# Reading a minibinder's interface with acetyl esterase

Our target was acetyl esterase from Acetobacter, possibly a single domain of it.

Target sequence: MACWCFCPVLGGKVAVAGDSAGGNLAAVLAQDGRAGLGPKPVIQLLYYPSLYGEKLFPSHRTYEKGYFLSRRSMQWYGDQYIQKEEDWLHPRFAPGLNPDLQGLPPAVIITAECDPMRDEGTAYAQALERAGVKVIYHCYPGALHAFLNFYAFMPHGKAALRLGGKALKKAFAA

Starting minibinder: QPVIDLLDLEIAEELLDILDPGDEVIAIRIDPDGAVPPRLVIRREGDDTVVVELGDRRVRYTRASLREAIRRARR

Predicted starting complex, target first:
Amino acid sequence: MACWCFCPVLGGKVAVAGDSAGGNLAAVLAQDGRAGLGPKPVIQLLYYPSLYGEKLFPSHRTYEKGYFLSRRSMQWYGDQYIQKEEDWLHPRFAPGLNPDLQGLPPAVIITAECDPMRDEGTAYAQALERAGVKVIYHCYPGALHAFLNFYAFMPHGKAALRLGGKALKKAFAA
Amino acid sequence: QPVIDLLDLEIAEELLDILDPGDEVIAIRIDPDGAVPPRLVIRREGDDTVVVELGDRRVRYTRASLREAIRRARR
Repeated sequence: MACWCFCPVLGGKVAVAGDSAGGNLAAVLAQDGRAGLGPKPVIQLLYYPSLYGEKLFPSHRTYEKGYFLSRRSMQWYGDQYIQKEEDWLHPRFAPGLNPDLQGLPPAVIITAECDPMRDEGTAYAQALERAGVKVIYHCYPGALHAFLNFYAFMPHGKAALRLGGKALKKAFAA
Repeated sequence: QPVIDLLDLEIAEELLDILDPGDEVIAIRIDPDGAVPPRLVIRREGDDTVVVELGDRRVRYTRASLREAIRRARR
């Protein structure tokens, strides 16, 4: 079972959220919902997501070593998740490579400044905006990859969760 | 066996104030140890009740029991 299938309670609204590789999966679920392959979320919350497979960005090189999460560590996580080489370039595993982003749900995209994945998040936010999708984007200065897990009780982690919570509240009220 | 951790509980507490009954959030949190954890589903069921599902584990919380679980997890 290679795909993520969701069966929400009938009549309720759904949001999707994820961090790091989980953010990749959340973005894929949002694209699946638009394609009629699952429920259509009212919003997607993407925390420091990986989005572009093996496409390289400047932040990959800048933060390759000496920070909590390196590109090599992210490659290892991807290898545990991806079962075939060609899957790295497929839109279902690299949602940022999908040429058509129109009609996707509103997105919150959170990035960390000192993160190999930073520029992927920035690029996806810009691509969604160009496609007419509403985006709330924020990069936390000084933050490392996966800062929610280590900084949940610190200003950046709490601020990021609060920002996501406000966006969720608006999306569910609409 | 996956465990509902402090962050999951704190997210559920926030969502109790955001979701209407029947609404849910599907969250995928990656484990730094490299395992892809089961999806986390947090669903509002009633005025004061949220259900947290993680893999096969399904726990129903009231606001009071959620605050107690958070208190215990912080110790």

Every structure and binding change here was predicted by computer, not observed in an experiment.

## The first strand and its flanking loops

With I28R, the target was predicted to be held far more weakly. In the starting design, our parent, Ile28 on the first strand made backbone hydrogen bonds with the target's Ala17 and Asp19 and rested against its Gly22 and Leu25. The variant could not be placed reliably, probably because a long, charged arginine suits that nonpolar patch poorly.

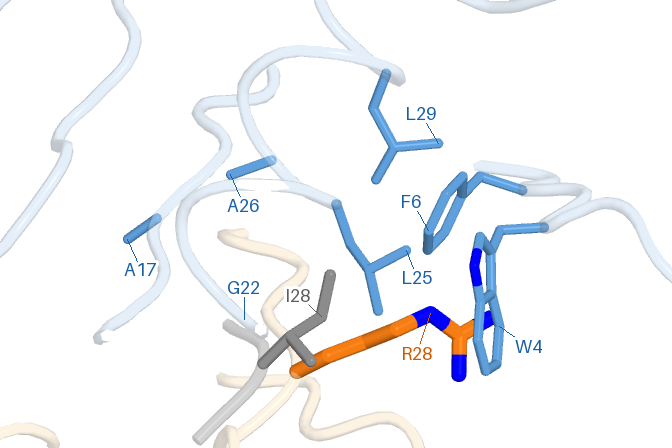
I28R laid onto the parent's pose near the target's Gly22 and Leu25, with the old side chain gray, the new one orange and target residues blue. The close-ups each come from a single predicted structure, whose polar contacts are dashed; a bond that most other predictions lack is treated as absent in the text.

For I30L, the computed verdict was strongly detrimental. In the loop after that strand, leucine kept the backbone hydrogen bond to the target's Asp19 but traded isoleucine's packing against Asp19 and Ala21 for contact with Ser20. Since the two are isomers, shape was the likely issue.

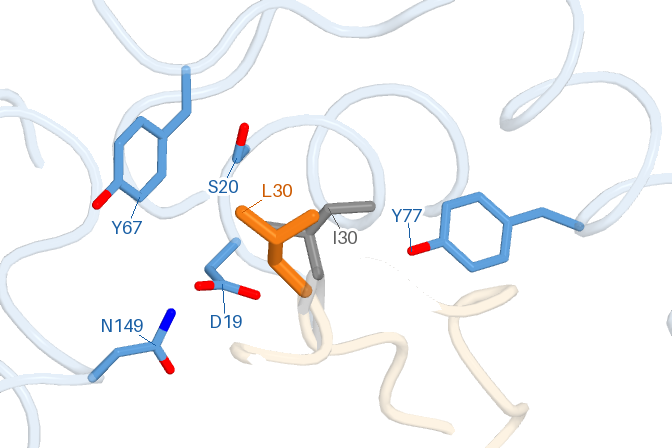
I30L near the target's Asp19 and Ser20, with the parent laid onto the new pose.

Against the target, A27H made for a worse predicted binder. Ala27, on the first strand, had only grazed the target's Ala17. Histidine reached Ala17, Gly18 and Tyr47 and hydrogen-bonded to Asp19, while the binder's Leu7 met the target's Leu148. But the binder's Ile30 lost its backbone bond to Asp19, which may have outweighed those gains.

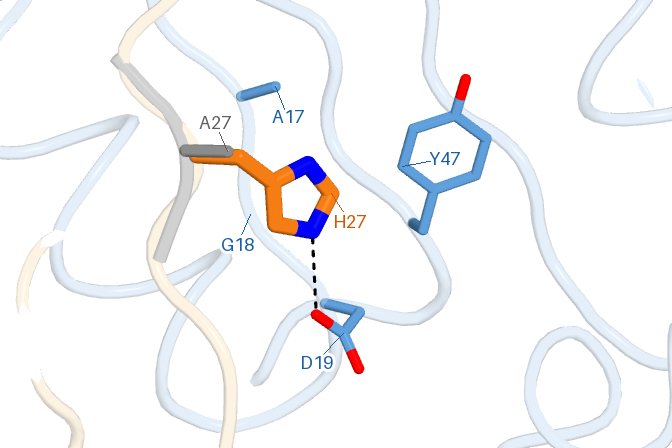
A27H beside the target's Ala17, Gly18, Asp19 and Tyr47.

D23E was expected to loosen the hold on the target greatly. At the start of the strand, Asp23 had hydrogen-bonded to the backbone of the target's Lys13 and touched both Lys13 and Phe172. Glutamate kept no lasting contact. The charge was unchanged, so the extra carbon presumably spoiled the fit.

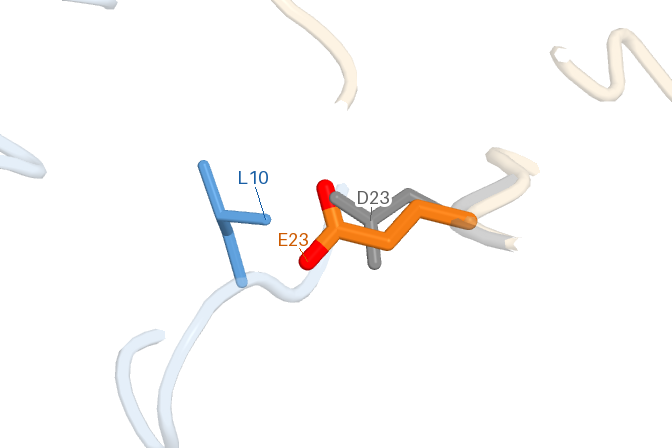
D23E near the target's Leu10, with the parent laid onto the new pose.

The prediction for I30T was beneficial. Threonine kept the backbone bond to the target's Asp19, touched Ser20, and added hydrogen bonds to the backbone of Asp19, Ala21 and Gly22. It branches like isoleucine but carries a hydroxyl, which seemed well suited to the exposed backbone where a target helix begins. This variant became the parent.

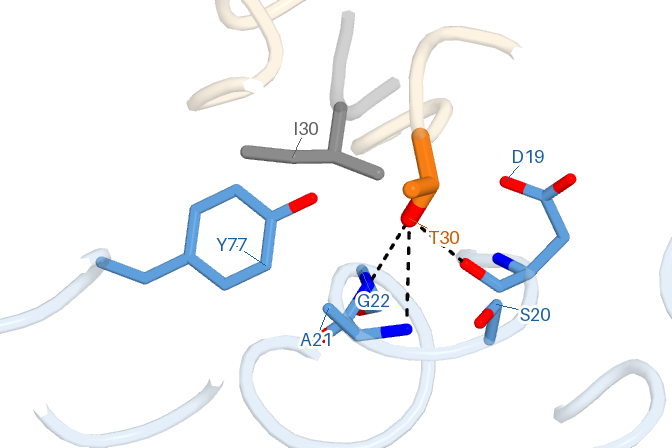
I30T beside the target's Asp19, Ser20, Ala21 and Gly22.

## The first helix

L6M left predicted binding essentially unchanged. Leu6, in the binder's first helix, had no persistent partner. Methionine reached the target's Phe153, and the binder's Pro32 met the target's Asn149, but these additions apparently mattered little, and the parent stayed.

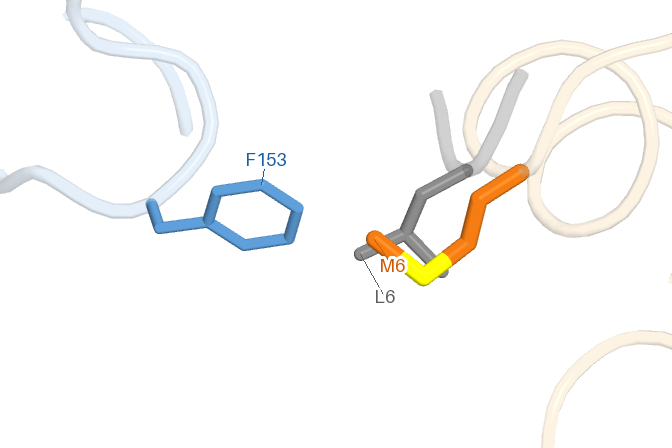
L6M beside the target's Phe153.

## Along the strand pairing

With T30R, the model expected a weaker hold. Arginine retained the backbone bond to the target's Asp19 but gave up threonine's other hydrogen bonds and its contact with Ser20. The position seemed to need a small, well-placed polar group rather than polarity alone.

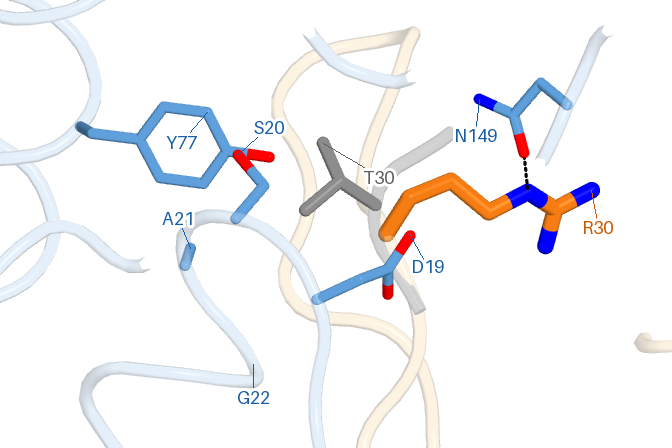
T30R near the target's Asp19, Ser20, Ala21 and Gly22.

For E24Y, the computed verdict was beneficial. Glu24, on the first strand, had paired backbones with the target's Lys13 and Ala15 and touched Val14. Tyrosine kept all that, lay against Leu10 and Lys13, and hydrogen-bonded to the backbone of Pro8 and Leu10. The binder's Ile26 also gained contact with the target's Cys7 and Pro8, and the binder's Arg39 with Cys7. A ring tipped with a hydroxyl plausibly served both the nonpolar and polar parts of this target loop. The new parent carried I30T + E24Y.

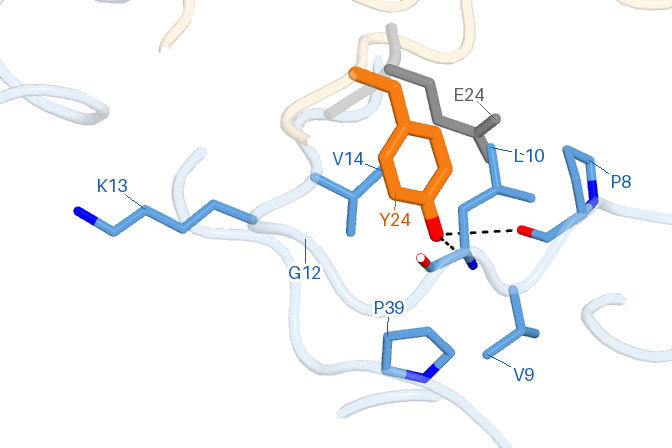
E24Y among the target's Pro8, Leu10, Lys13 and Val14.

## The loop beyond the strand

D33Q made for a practically unchanged predicted binder. Neither aspartate nor glutamine at this loop position engaged the target consistently, so the charge probably had little to do there. The binder's Leu7 picked up contact with the target's Leu161, but the mutation was not kept.

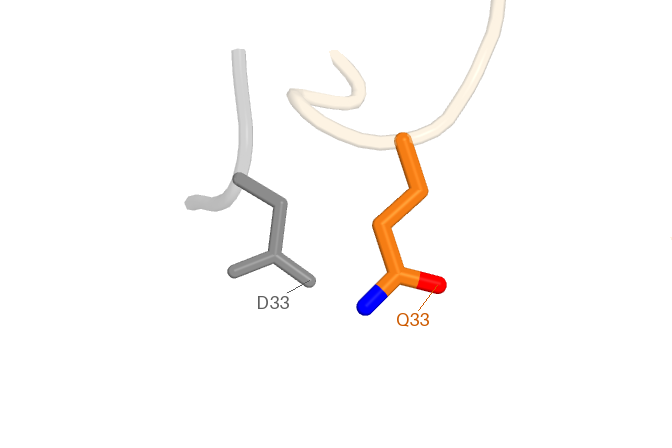
D33Q with the parent laid onto the new pose and no target residue close enough to draw.

## Side chains across the binding face

Together, L19D + I28K + R43Q were predicted to weaken the hold severely. In the parent, the loop residue Leu19 lay against the target's Phe172, Ile28 met its Gly22 and Leu25, and Arg43 on the second strand brushed its Leu10. No trustworthy arrangement emerged for the variant. Charging two nonpolar contacts was a likely cause, echoing I28R, though we could not apportion the blame.

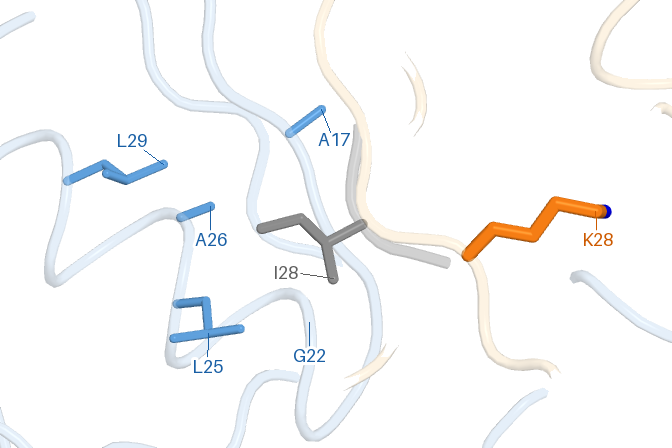
I28K from this variant, laid onto the parent's pose near the target's Gly22 and Leu25.

Y24L was judged detrimental to predicted binding. Leucine preserved the strand pairing and the contact with the target's Val14, but lost tyrosine's hydrogen bonds to Pro8 and Leu10 and its packing against Leu10 and Lys13. The binder's Arg39 and Val41 also let go of the target's Cys7 and Pro8, respectively. Hydrophobic bulk alone apparently could not replace tyrosine.

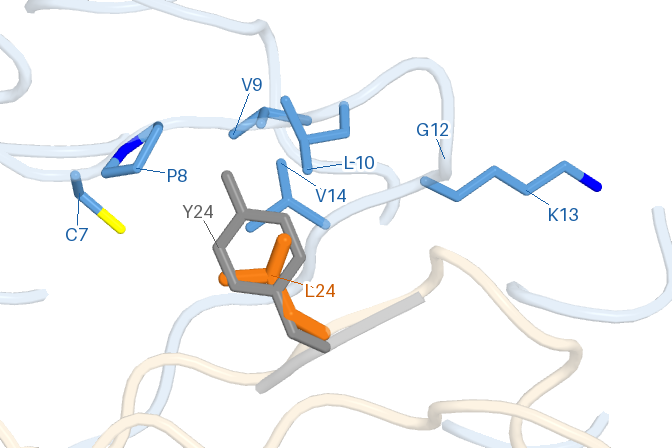
Y24L beside the target's Pro8, Leu10, Lys13 and Val14.

L7A + L19Y + V41A gave a far worse predicted binder. In the parent, Leu7 of the first helix had lightly touched the target's Leu148 and Leu161, Leu19 had met its Phe172, and Val41 of the second strand had covered its Pro8. The model found no convincing placement for the variant, so we could not tell whether shrinking two side chains or enlarging the third mattered more.

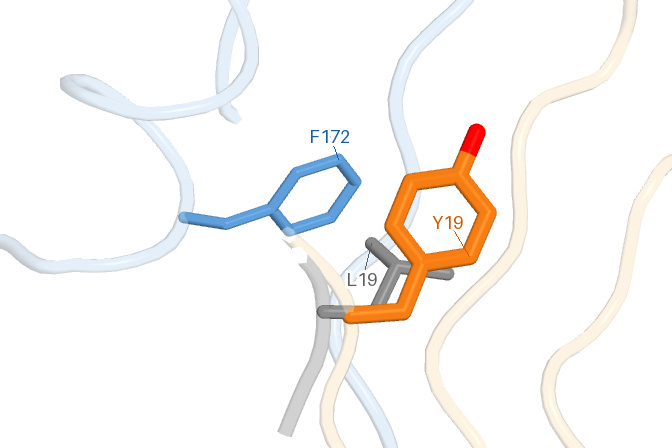
L19Y from this variant beside the target's Phe172.

## The second strand and the first helix

With V41S, the target was expected to be held about as tightly as before. Serine only skimmed the target's Pro8, which valine had covered, and the binder's Ile26 lost contact with the target's Val14. Position 41 thus looked tolerant of a smaller residue, though the parent was retained.

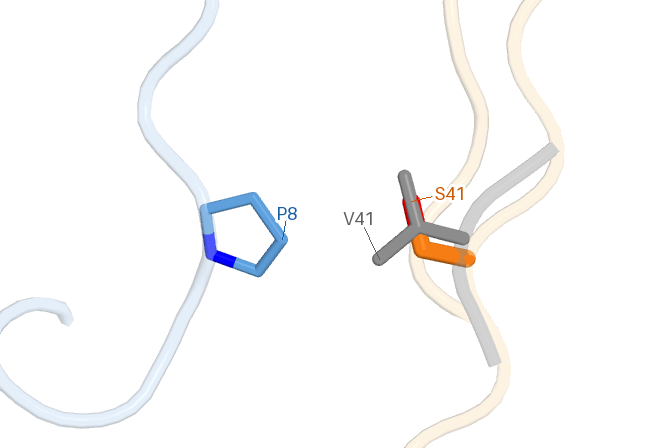
V41S beside the target's Pro8.

The computed effect of L6I was inconsequential. Neither leucine nor isoleucine at this helix position settled against the target. As with L6M, the choice of nonpolar side chain seemed to matter little, and the parent stood.

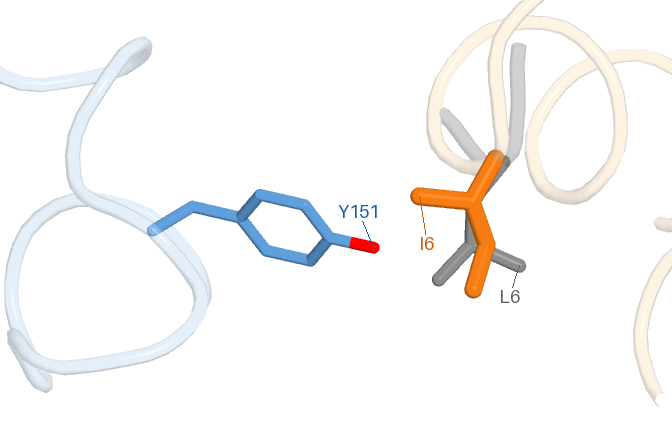
L6I near the target's Tyr151.

## The strands and the long loop

I26F + G34F + V36F made for a much poorer predicted binder. In the parent, Ile26 had paired backbones with the target's Ala15 and Ala17 and nestled among its Trp4, Cys7, Pro8 and Val14. In the loop, Gly34 had grazed the target's Tyr77 and Val36 had touched its Tyr81.

The variant docked differently, without those pairing bonds. Phe26 met the target's Phe6, Phe34 met its Cys5, Leu29 and Pro39, and Phe36 found no regular partner. The added bulk may have prevented the original fit, but no single ring could be blamed.

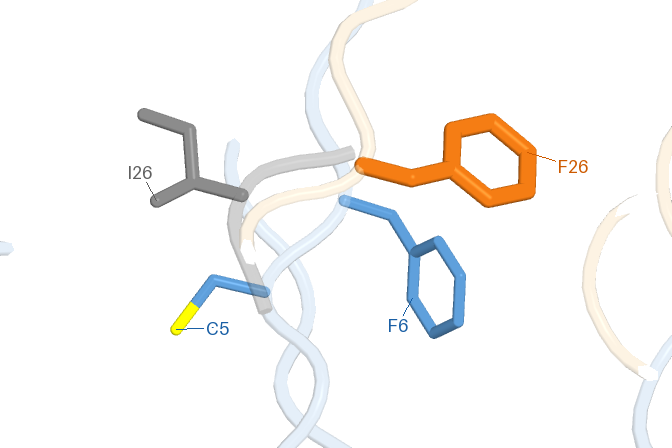
I26F from this variant near the target's Cys5 and Phe6, with the parent laid onto the new pose.

With D8A + P37G + E53T, the predicted hold grew tighter. These positions lay in the first helix, the long loop and the third strand, and none engaged the target consistently before or after. The binder's Val36 gained contact with the target's Ala21, while the binder's Arg39 lost the target's Cys7. The contacts did not explain the gain. A more flexible loop or less negative charge might have helped, and all three mutations were carried forward.

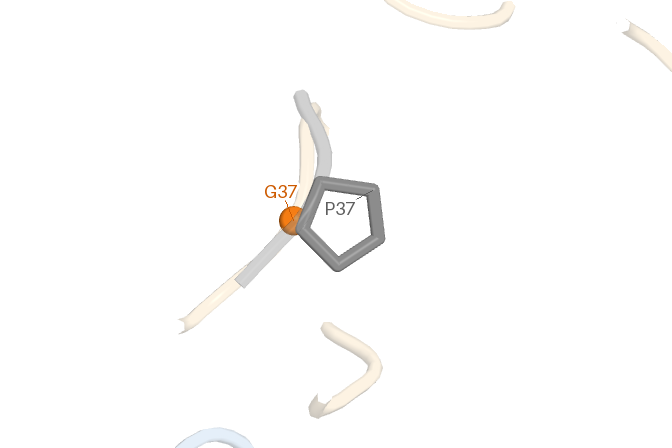
P37G from this variant, with no target residue close enough to draw.

## What the target wants

The best design combined D8A + E24Y + I30T + P37G + E53T. It had a confidently modelled interface and was predicted to bind far better than the starting design.

Final sequence: QPVIDLLALEIAEELLDILDPGDYVIAIRTDPDGAVGPRLVIRREGDDTVVVTLGDRRVRYTRASLREAIRRARR

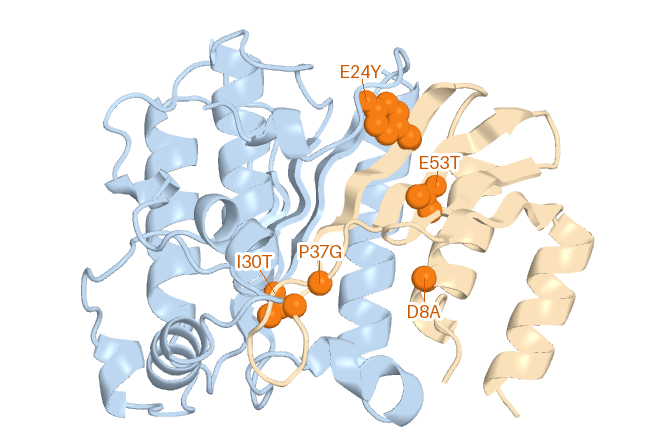
The whole final complex, with the target pale blue, the binder pale orange and side chains that differ from the start as orange spheres.

The predictions favored a binder strand paired with the target's backbone from Lys13 to Asp19, through binder positions 24, 26 and 28. Along it, they favored a short aspartate at 23, a tyrosine at 24 to reach the target's Pro8 and Leu10, a small residue at 27, and nonpolar isoleucine at 28. Just beyond, threonine at 30 supplied hydrogen bonds to the target's backbone.

The binder's Ile26 filled a nonpolar patch, and its Ile18, Leu19 and Val25 gathered around the target's Phe172. These looked worth keeping, though none was mutated alone. Binder positions 6, 33 and 41 tolerated the single mutations tried.

The predictions argued against positive charge at 28, a longer acid at 23, histidine at 27, leucine at 24, leucine or arginine at 30, and several new aromatic rings at once. Above all, they favored side chains that added hydrogen bonds to the target's backbone while leaving the existing backbone bonds intact.